# Reading a nanobody interface on a DUF1902 protein

A histidine on one strand of the target meets a tyrosine, a leucine and a tryptophan of the starting nanobody. That target is a DUF1902 domain-containing protein from the Burkholderia cepacia complex, possibly a single domain of it.

Target sequence: MGHDRASLVKVTIKREDGMLFAKSADLEGLFVCAATNEQLSKRLMQAIAKLASFTSGVEVRVDPVLEGGATASDRPIDKFIVHYAAA

Starting nanobody: EVQLVESGGGLVQPGGSLRLSCAASGRISSNGYMGWYRQAPGKGRELVAGIMLSGGGTGYADSVKGRFTISRDNAKNTLYLQMNSLRPEDTAVYYCAFLDLDAIDPSGLSFLYWGQGTLVTVSS

Here is the predicted structure of the unmutated complex.
């Protein structure tokens, strides 16, 4: 009868010169760029997992927050659920 | 403490429909995320549908878009997953999950609650 430890990581995304750039106030040091929304989401999940695991000292899994309509591939994923393993 | 109980799973033929329910005992805050995960035999657990409780709307994995609909009845404290046009690859144990962003431990982490799962088998 319990719960897992998790966090919501919110990402700020902006587009400049045809590239997408992402950073987060929730995870210090996160900076990711990509050419497409799909690329950005994949790279964000990888970077968030590595950085969150490094700072917490445990393995993590990252899921995108699914929200905002019928065609999620047409908008950038800007929220992620980080699942922390027990230490 | 929140407990989640899934129901509505069963055996159905391809092309059929099922409606899953997730009843919550305890308070479901308005600050969180609820979703349906599934785990097929030999595979990892994957998020297939979700709803942001603070008004962000609903969303779906590409594999279920147009076939599955997530909804919530706040008065009954229940989350639903309507599954239409079911395929054999939808066979899995389906889990309800609730991420409570108002329940934070001393390290700043939130609580993620899981149900026990309900089995859906799609087979001729």
């Amino acid at each position: 009868m319990g719960h897992d430890r998790a966090s919501l990581v919110k990402v700020t995304i902006k587009r400049e010169d045809g590239m997408l750039f992402a950073k987060s106030a929730d995870l210090e040091g996160l900076f990711v760029c990509a050419a497409t929304n799909e690329q950005l989401s994949k790279r964000l999940m990888q970077a968030i997992a590595k950085l969150a695991s490094f700072t917490s000292g445990v393995e993590v899994r990252v899921d995108p927050v699914l929200e905002g309509g019928a065609t999620a591939s047409d908008r950038p994923i800007d929220k992620f659920i980080v699942h922390y393993a027990a230490a | 403490e929140v407990q989640l109980v899934e129901s509505g799973g069963g055996l159905v033929q391809p092309g059929g429909s099922l409606r899953l329910s997730c009843a919550a005992s305890g308070r479901i805050s308005s600050n969180g995320y609820m979703g349906w995960y599934r785990q097929a035999p030999g595979k990892g657990r994957e998020l297939v549908a979700g709803i942001m409780l603070s008004g962000g709307g609903t969303g779906y994995a590409d594999s279920v878009k147009g076939r599955f609909t997530i909804s919530r009845d706040n008065a009954k404290n229940t989350l639903y997953l309507q599954m239409n046009s079911l395929r054999p690859e939808d066979t899995a144990v389906y889990y309800c999950a609730f991420l409570d962003l108002d329940a934070i431990d001393p390290s700043g982490l939130s609580f993620l609650y899981w149900g026990q799962g309900t089995l859906v088998t799609v087979s001729s």

All structures and binding effects here are computed, and only experiments could confirm them. Numbering runs sequentially along each chain, not by an antibody scheme. Every substitution is made in the binder, and each step is compared with the running best, initially the starting nanobody.

## Step 1: Gly57→Lys

What does a lysine at this CDR2 position do?

Result: The design ranks about the same, and Gly57 stays. Like glycine, lysine only grazes target Glu67 and Gly68, forming no salt bridge. Nearby backbone hydrogen bonds to target Gly68 and Gly69 and a contact with Thr71 disappear at no evident cost.

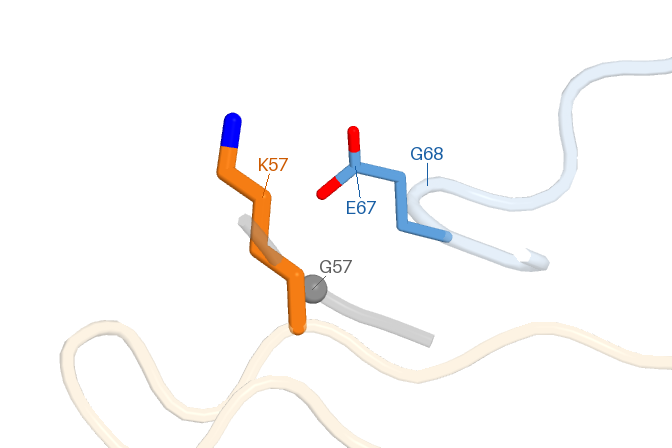
Gly57→Lys, with the old residue in gray, the new in orange, and target Glu67 and Gly68 in blue. Only one of the repeated predictions is pictured each time, with dashes for its possible hydrogen bonds; only those that persist from model to model count as bonds in the text.

## Step 2: Ser110→Asn

Does trading a hydroxyl for an amide in CDR3 matter?

Result: Computed binding goes up, and Asn110 joins the running best. Either residue hydrogen-bonds to target Ala6, backbone to backbone. Elsewhere, binder Lys65 loses touch with target Thr71, so the contacts do not explain the gain.

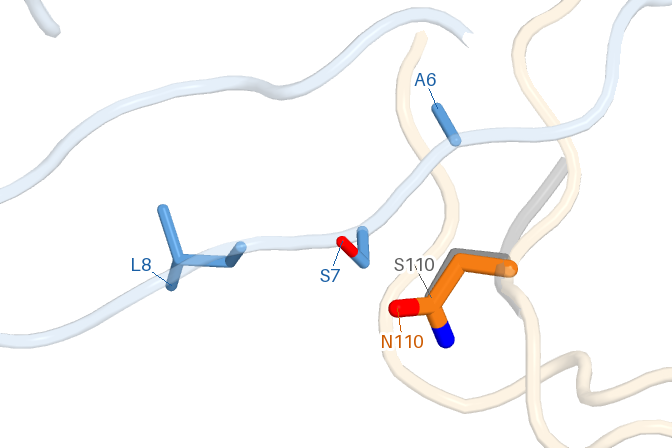
Ser110→Asn beside target Ala6, Ser7 and Leu8.

## Step 3: Asp105→Tyr/Asn110→Tyr

How does CDR3 fare with two more tyrosines?

Result: The variant ranks worse and is dropped. Where Asp105 only brushes target Arg5, Tyr105 rests against it and hydrogen-bonds to His3. Tyr110 keeps the backbone bond and reaches target Leu8. However, binder Tyr37 loses a hydrogen bond to target His83, and binder Arg45 approaches the like-charged target Arg61. These framework costs may outweigh the added packing.

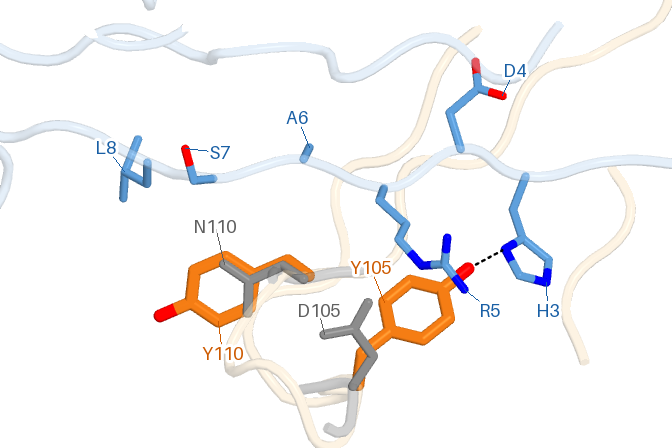
Asp105→Tyr/Asn110→Tyr along the target stretch from His3 to Leu8.

## Step 4: Tyr33→Trp/Gly56→Arg

What follows from a larger ring in CDR1 and an arginine in CDR2?

Result: Computed binding goes down, and neither is kept. Tyr33 lies against target Val65 and Ile81 and hydrogen-bonds to the Leu66 backbone. Tryptophan retains only the Ile81 contact. Arg56 finds no steady partner where glycine skims the target loop, and binder Thr58 loses its backbone bond to target Gly69, although binder Gly59 gains one to Leu66. The missing tyrosine hydroxyl is a plausible cause, but it is not isolated.

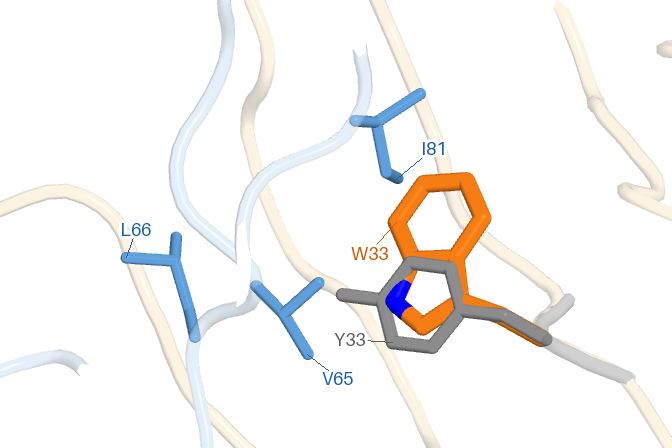
Tyr33→Trp with target Val65, Leu66 and Ile81.

## Step 5: Thr58→Glu

How does a negative charge at position 58 affect the ranking?

Result: It is essentially unchanged, so Thr58 remains. Both residues bond to target Gly68 and Gly69 through the backbone, which probably makes this side-chain swap unimportant.

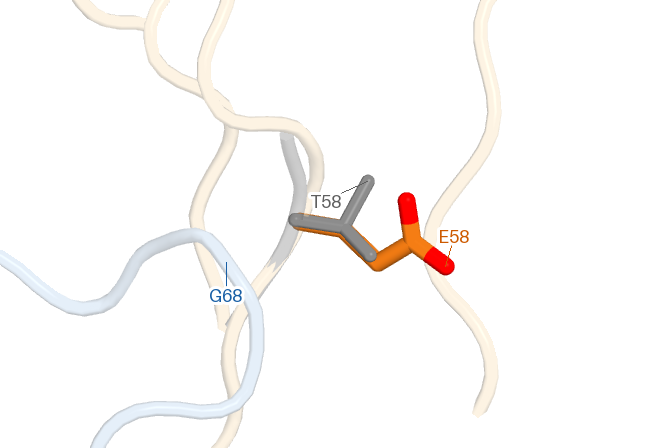
Thr58→Glu next to target Gly68.

## Step 6: Gly50→Ser/Leu109→Val

What happens when a CDR2 residue grows and a CDR3 residue shrinks?

Result: The design ranks far worse and is discarded. It has no reliable predicted placement on the target. In the running best, Gly50 sits at the edge of target Leu66, while Leu109 leans on target Arg5 and Tyr84. Crowding by serine or the shorter reach of valine could be responsible.

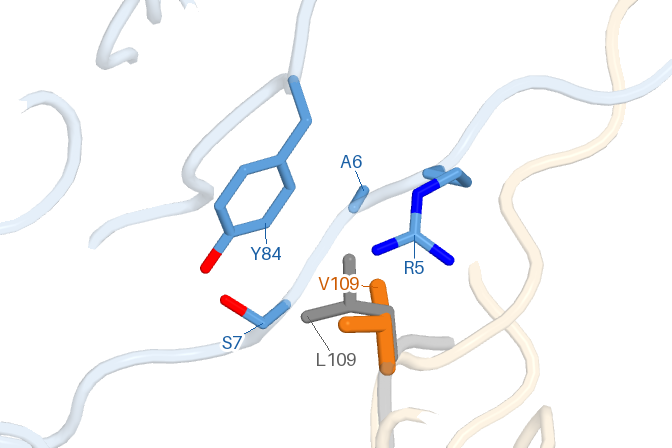
Leu109→Val with target Arg5, Ala6, Ser7 and Tyr84.

## Step 7: Tyr113→Lys

What comes of replacing this CDR3 ring with a flexible, charged chain?

Result: Computed binding drops, and Tyr113 stays. Lysine still touches target His3, but binder Tyr37 loses its hydrogen bond to target Asp63, and binder Leu112 parts from His83. The ring may help position the surrounding interface.

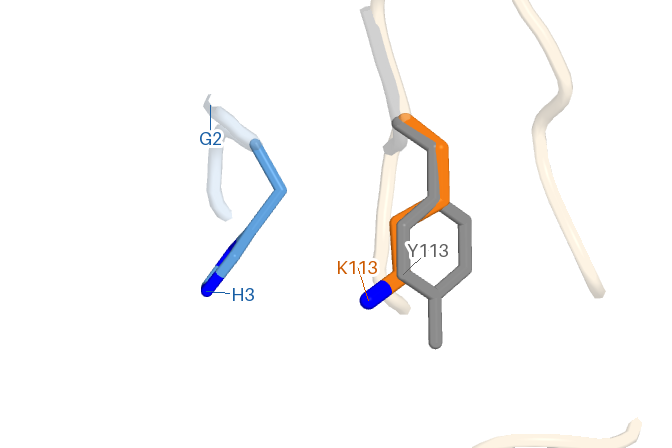
Tyr113→Lys near target Gly2 and His3.

## Step 8: Thr58→Tyr/Leu112→Phe

How does the design respond to new aromatic rings in CDR2 and CDR3?

Result: It ranks better, and both substitutions carry forward. Phe112 preserves leucine's backbone bond to target Asp4 and its contacts with Asp4, Ala6 and His83, while also reaching Ile81. Tyr58 keeps the backbone bond to target Gly69, and binder Gly57 takes over the one to Gly68. Binder Tyr37 shifts its packing from target His83 to Asp63. Fuller hydrophobic coverage by phenylalanine may help, though neither substitution can be credited alone.

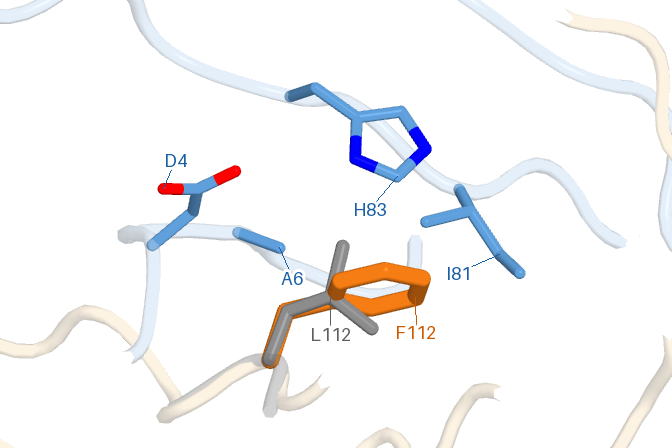
Leu112→Phe among target Asp4, Ala6, Ile81 and His83.

## Step 9: Gly50→Val/Tyr113→Val

What is the effect of valine at both positions?

Result: Computed binding falls steeply, and the pair is rejected. No dependable complex emerges. Valine might crowd target Leu66 where Gly50 fits, or poorly replace Tyr113 against target His3. Both positions also appear in earlier unfavorable steps, so the cause remains open.

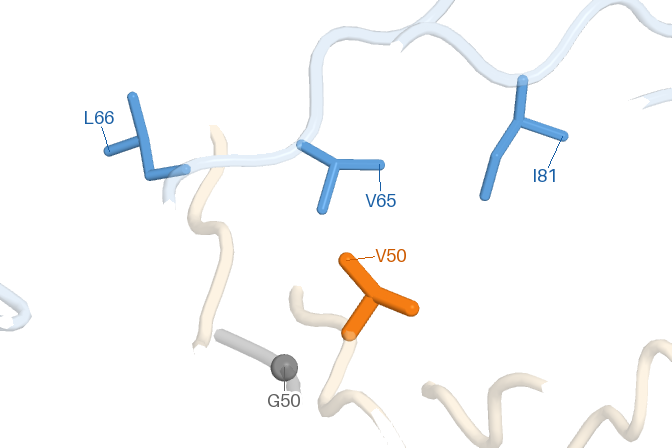
Gly50→Val with target Val65, Leu66 and Ile81.

## Step 10: Gly59→Arg

What does a long, positive side chain do here in CDR2?

Result: The variant ranks far worse, leaving Gly59 in place. Arginine presses against target Leu66 and Glu67, which glycine scarcely meets, but binder Tyr33 loses its hydrogen bond to the Leu66 backbone. The bulk may displace this target loop, and a new backbone bond from binder Trp114 to target Gly2 does not compensate.

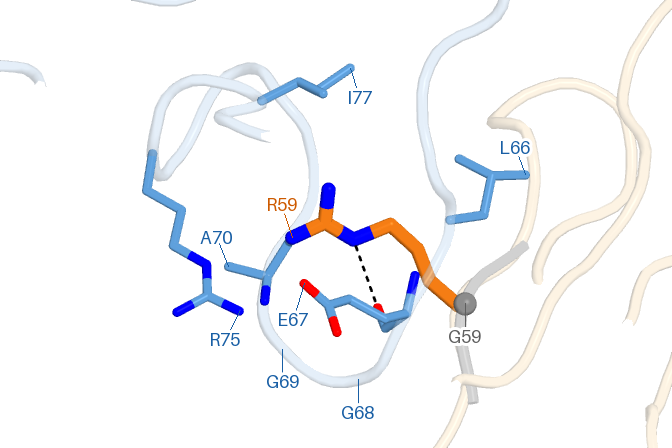
Gly59→Arg with target Leu66 through Ala70, Arg75 and Ile77.

## Step 11: Gly59→Tyr/Asn110→Met

How do an aromatic ring at 59 and a methionine at 110 compare with the running best?

Result: They rank far worse and are set aside. The binder cannot be placed with confidence, so the fate of the backbone bond from position 110 to target Ala6 is unknown. Crowding near target Leu66 would fit the arginine result, but methionine may contribute.

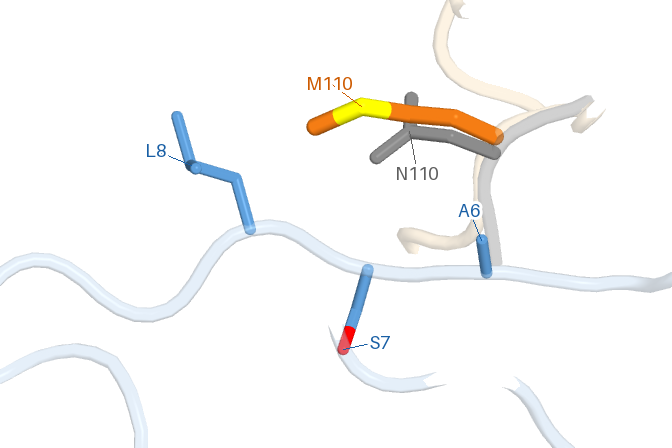
Asn110→Met beside target Ala6, Ser7 and Leu8.

## Step 12: Phe111→Arg

What changes when this CDR3 phenylalanine becomes arginine?

Result: Computed binding holds about level, and Phe111 is retained. Both side chains lie against target His3, suggesting that this contact does not require an aromatic ring.

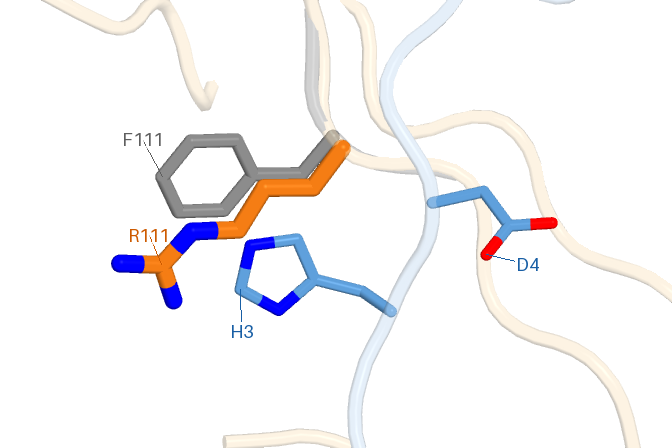
Phe111→Arg next to target His3 and Asp4.

## Step 13: Tyr33→Thr

How does a smaller hydroxyl-bearing residue perform in CDR1?

Result: It ranks far worse and is not adopted. The nanobody settles in a different pose, with Thr33 contacting target Phe31 and Val32 and bonding to the Phe31 backbone. Threonine is probably too short to cover target Val65, Leu66 and Ile81 while reaching the Leu66 backbone as tyrosine does.

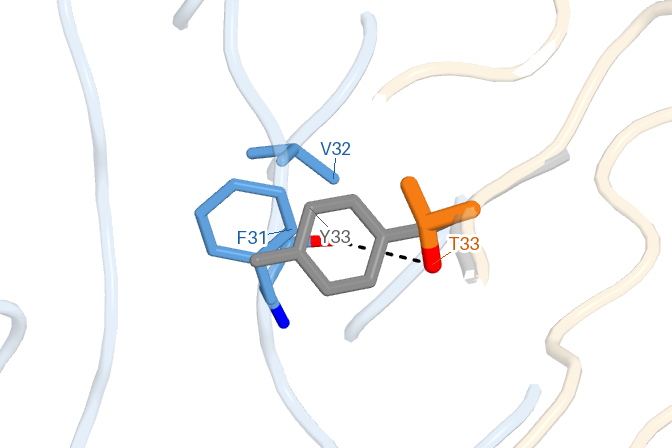
Tyr33→Thr near target Phe31 and Val32, with the old binder superimposed on the new pose.

## Step 14: Gly59→Val

What about a compact, branched side chain at position 59?

Result: Computed binding goes down sharply, and glycine stays. With no trustworthy pose, there are no new contacts to read. Together with arginine and tyrosine, valine suggests that the spot beside target Leu66 and Glu67 needs glycine's small size or backbone freedom.

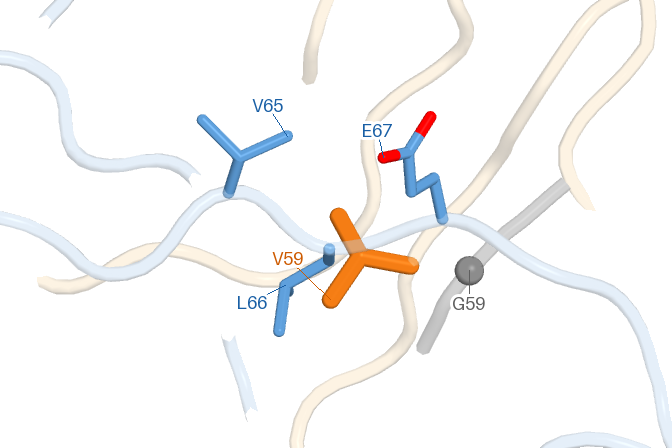
Gly59→Val near target Val65, Leu66 and Glu67, with the variant superimposed on the earlier design's pose.

## Step 15: Tyr33→Arg/Asn110→Thr

Where do arginine in CDR1 and threonine in CDR3 leave the design?

Result: It ranks far worse, and the running best stands. No convincing arrangement on the target is predicted. Losing the fit of Tyr33 around target Val65, Leu66 and Ile81 would match the other results at that position, though an effect of Thr110 near target Ala6 cannot be excluded.

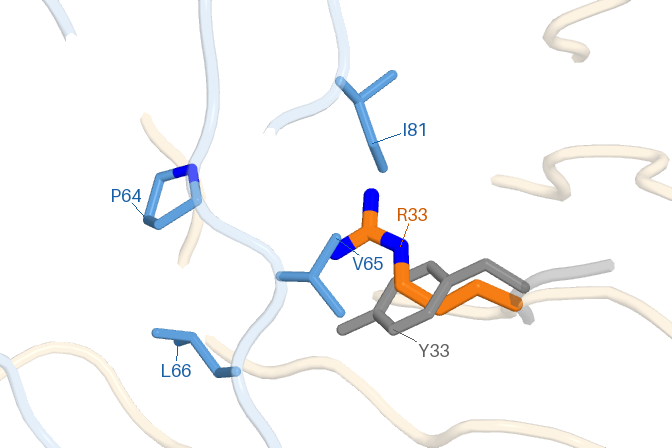
Tyr33→Arg with target Pro64, Val65, Leu66 and Ile81.

## Step 16: Gly55→Asn/Gly57→Asn

What happens when two CDR2 glycines become asparagines?

Result: Computed binding goes up, making this the running best. Both asparagines only skim target Glu67, whereas Gly55 has no steady contact and Gly57 has a backbone bond to target Gly68. The gains lie nearby: binder Tyr58 settles against target Gly69 and Ala70, and binder Gly59 forms a backbone bond with Leu66, although binder Met52 leaves Val65. The pair may favor a better-fitting loop shape.

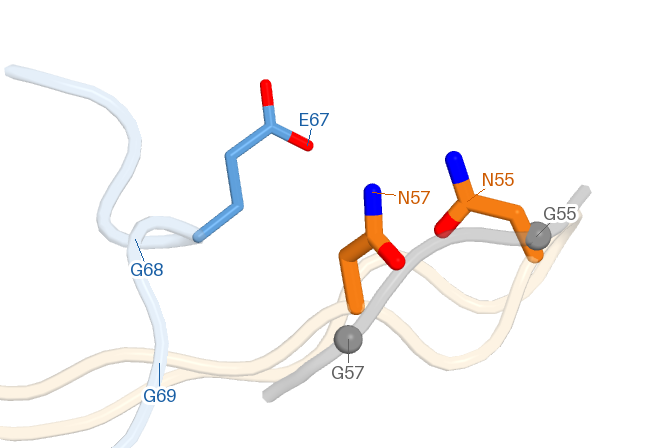
Gly55→Asn/Gly57→Asn beside target Glu67, Gly68 and Gly69.

## What this target wants from a binder

The overall best carries Gly55→Asn/Gly57→Asn/Thr58→Tyr/Ser110→Asn/Leu112→Phe. It ranks far better than the start, and its interface is predicted with confidence.

Final sequence: EVQLVESGGGLVQPGGSLRLSCAASGRISSNGYMGWYRQAPGKGRELVAGIMLSNGNYGYADSVKGRFTISRDNAKNTLYLQMNSLRPEDTAVYYCAFLDLDAIDPSGLNFFYWGQGTLVTVSS

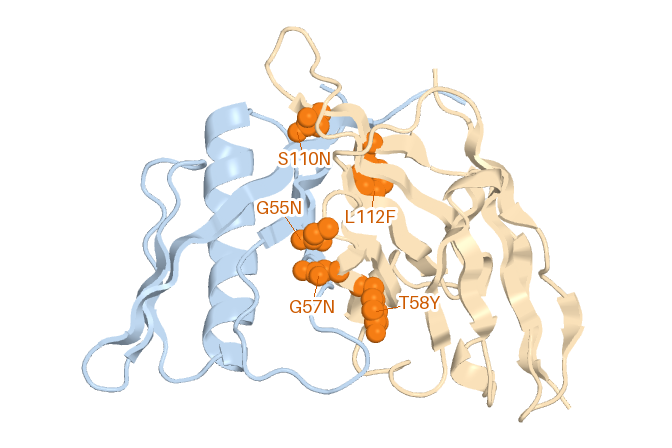
The whole final complex, with the target in pale blue, the binder in pale orange and side chains that differ from the start as orange spheres.

The predictions favor backbone pairing in two regions: binder positions 110 and 112 with target Ala6 and Asp4, and binder positions 58 and 59 with the target loop from Leu66 to Gly69. Asparagine is preferred to serine at 110. Tyr58 with Phe112, and Asn55 with Asn57, are favored as pairs.

Aromatic and aliphatic side chains fill out the modelled interface. Binder Tyr33 offers a ring to target Val65 and Ile81 and a hydroxyl to the Leu66 backbone. Binder Phe112 spans target Ala6, Ile81 and His83, while framework Tyr37 hydrogen-bonds to target Asp63 and His83, and framework Trp114 to Asp4. Binder leucines 47, 99, 101 and 109 add nonpolar packing.

In the binder, the predictions argue against replacing Tyr33 or Gly59, against lysine in place of Tyr113 and, less certainly, against enlarging Gly50 or shortening Leu109. The charges tried at 57, 58 and 111 are tolerated without benefit. Extra contacts appear to be a poor trade when they cost the hydrogen bonds of Tyr33 or Tyr37.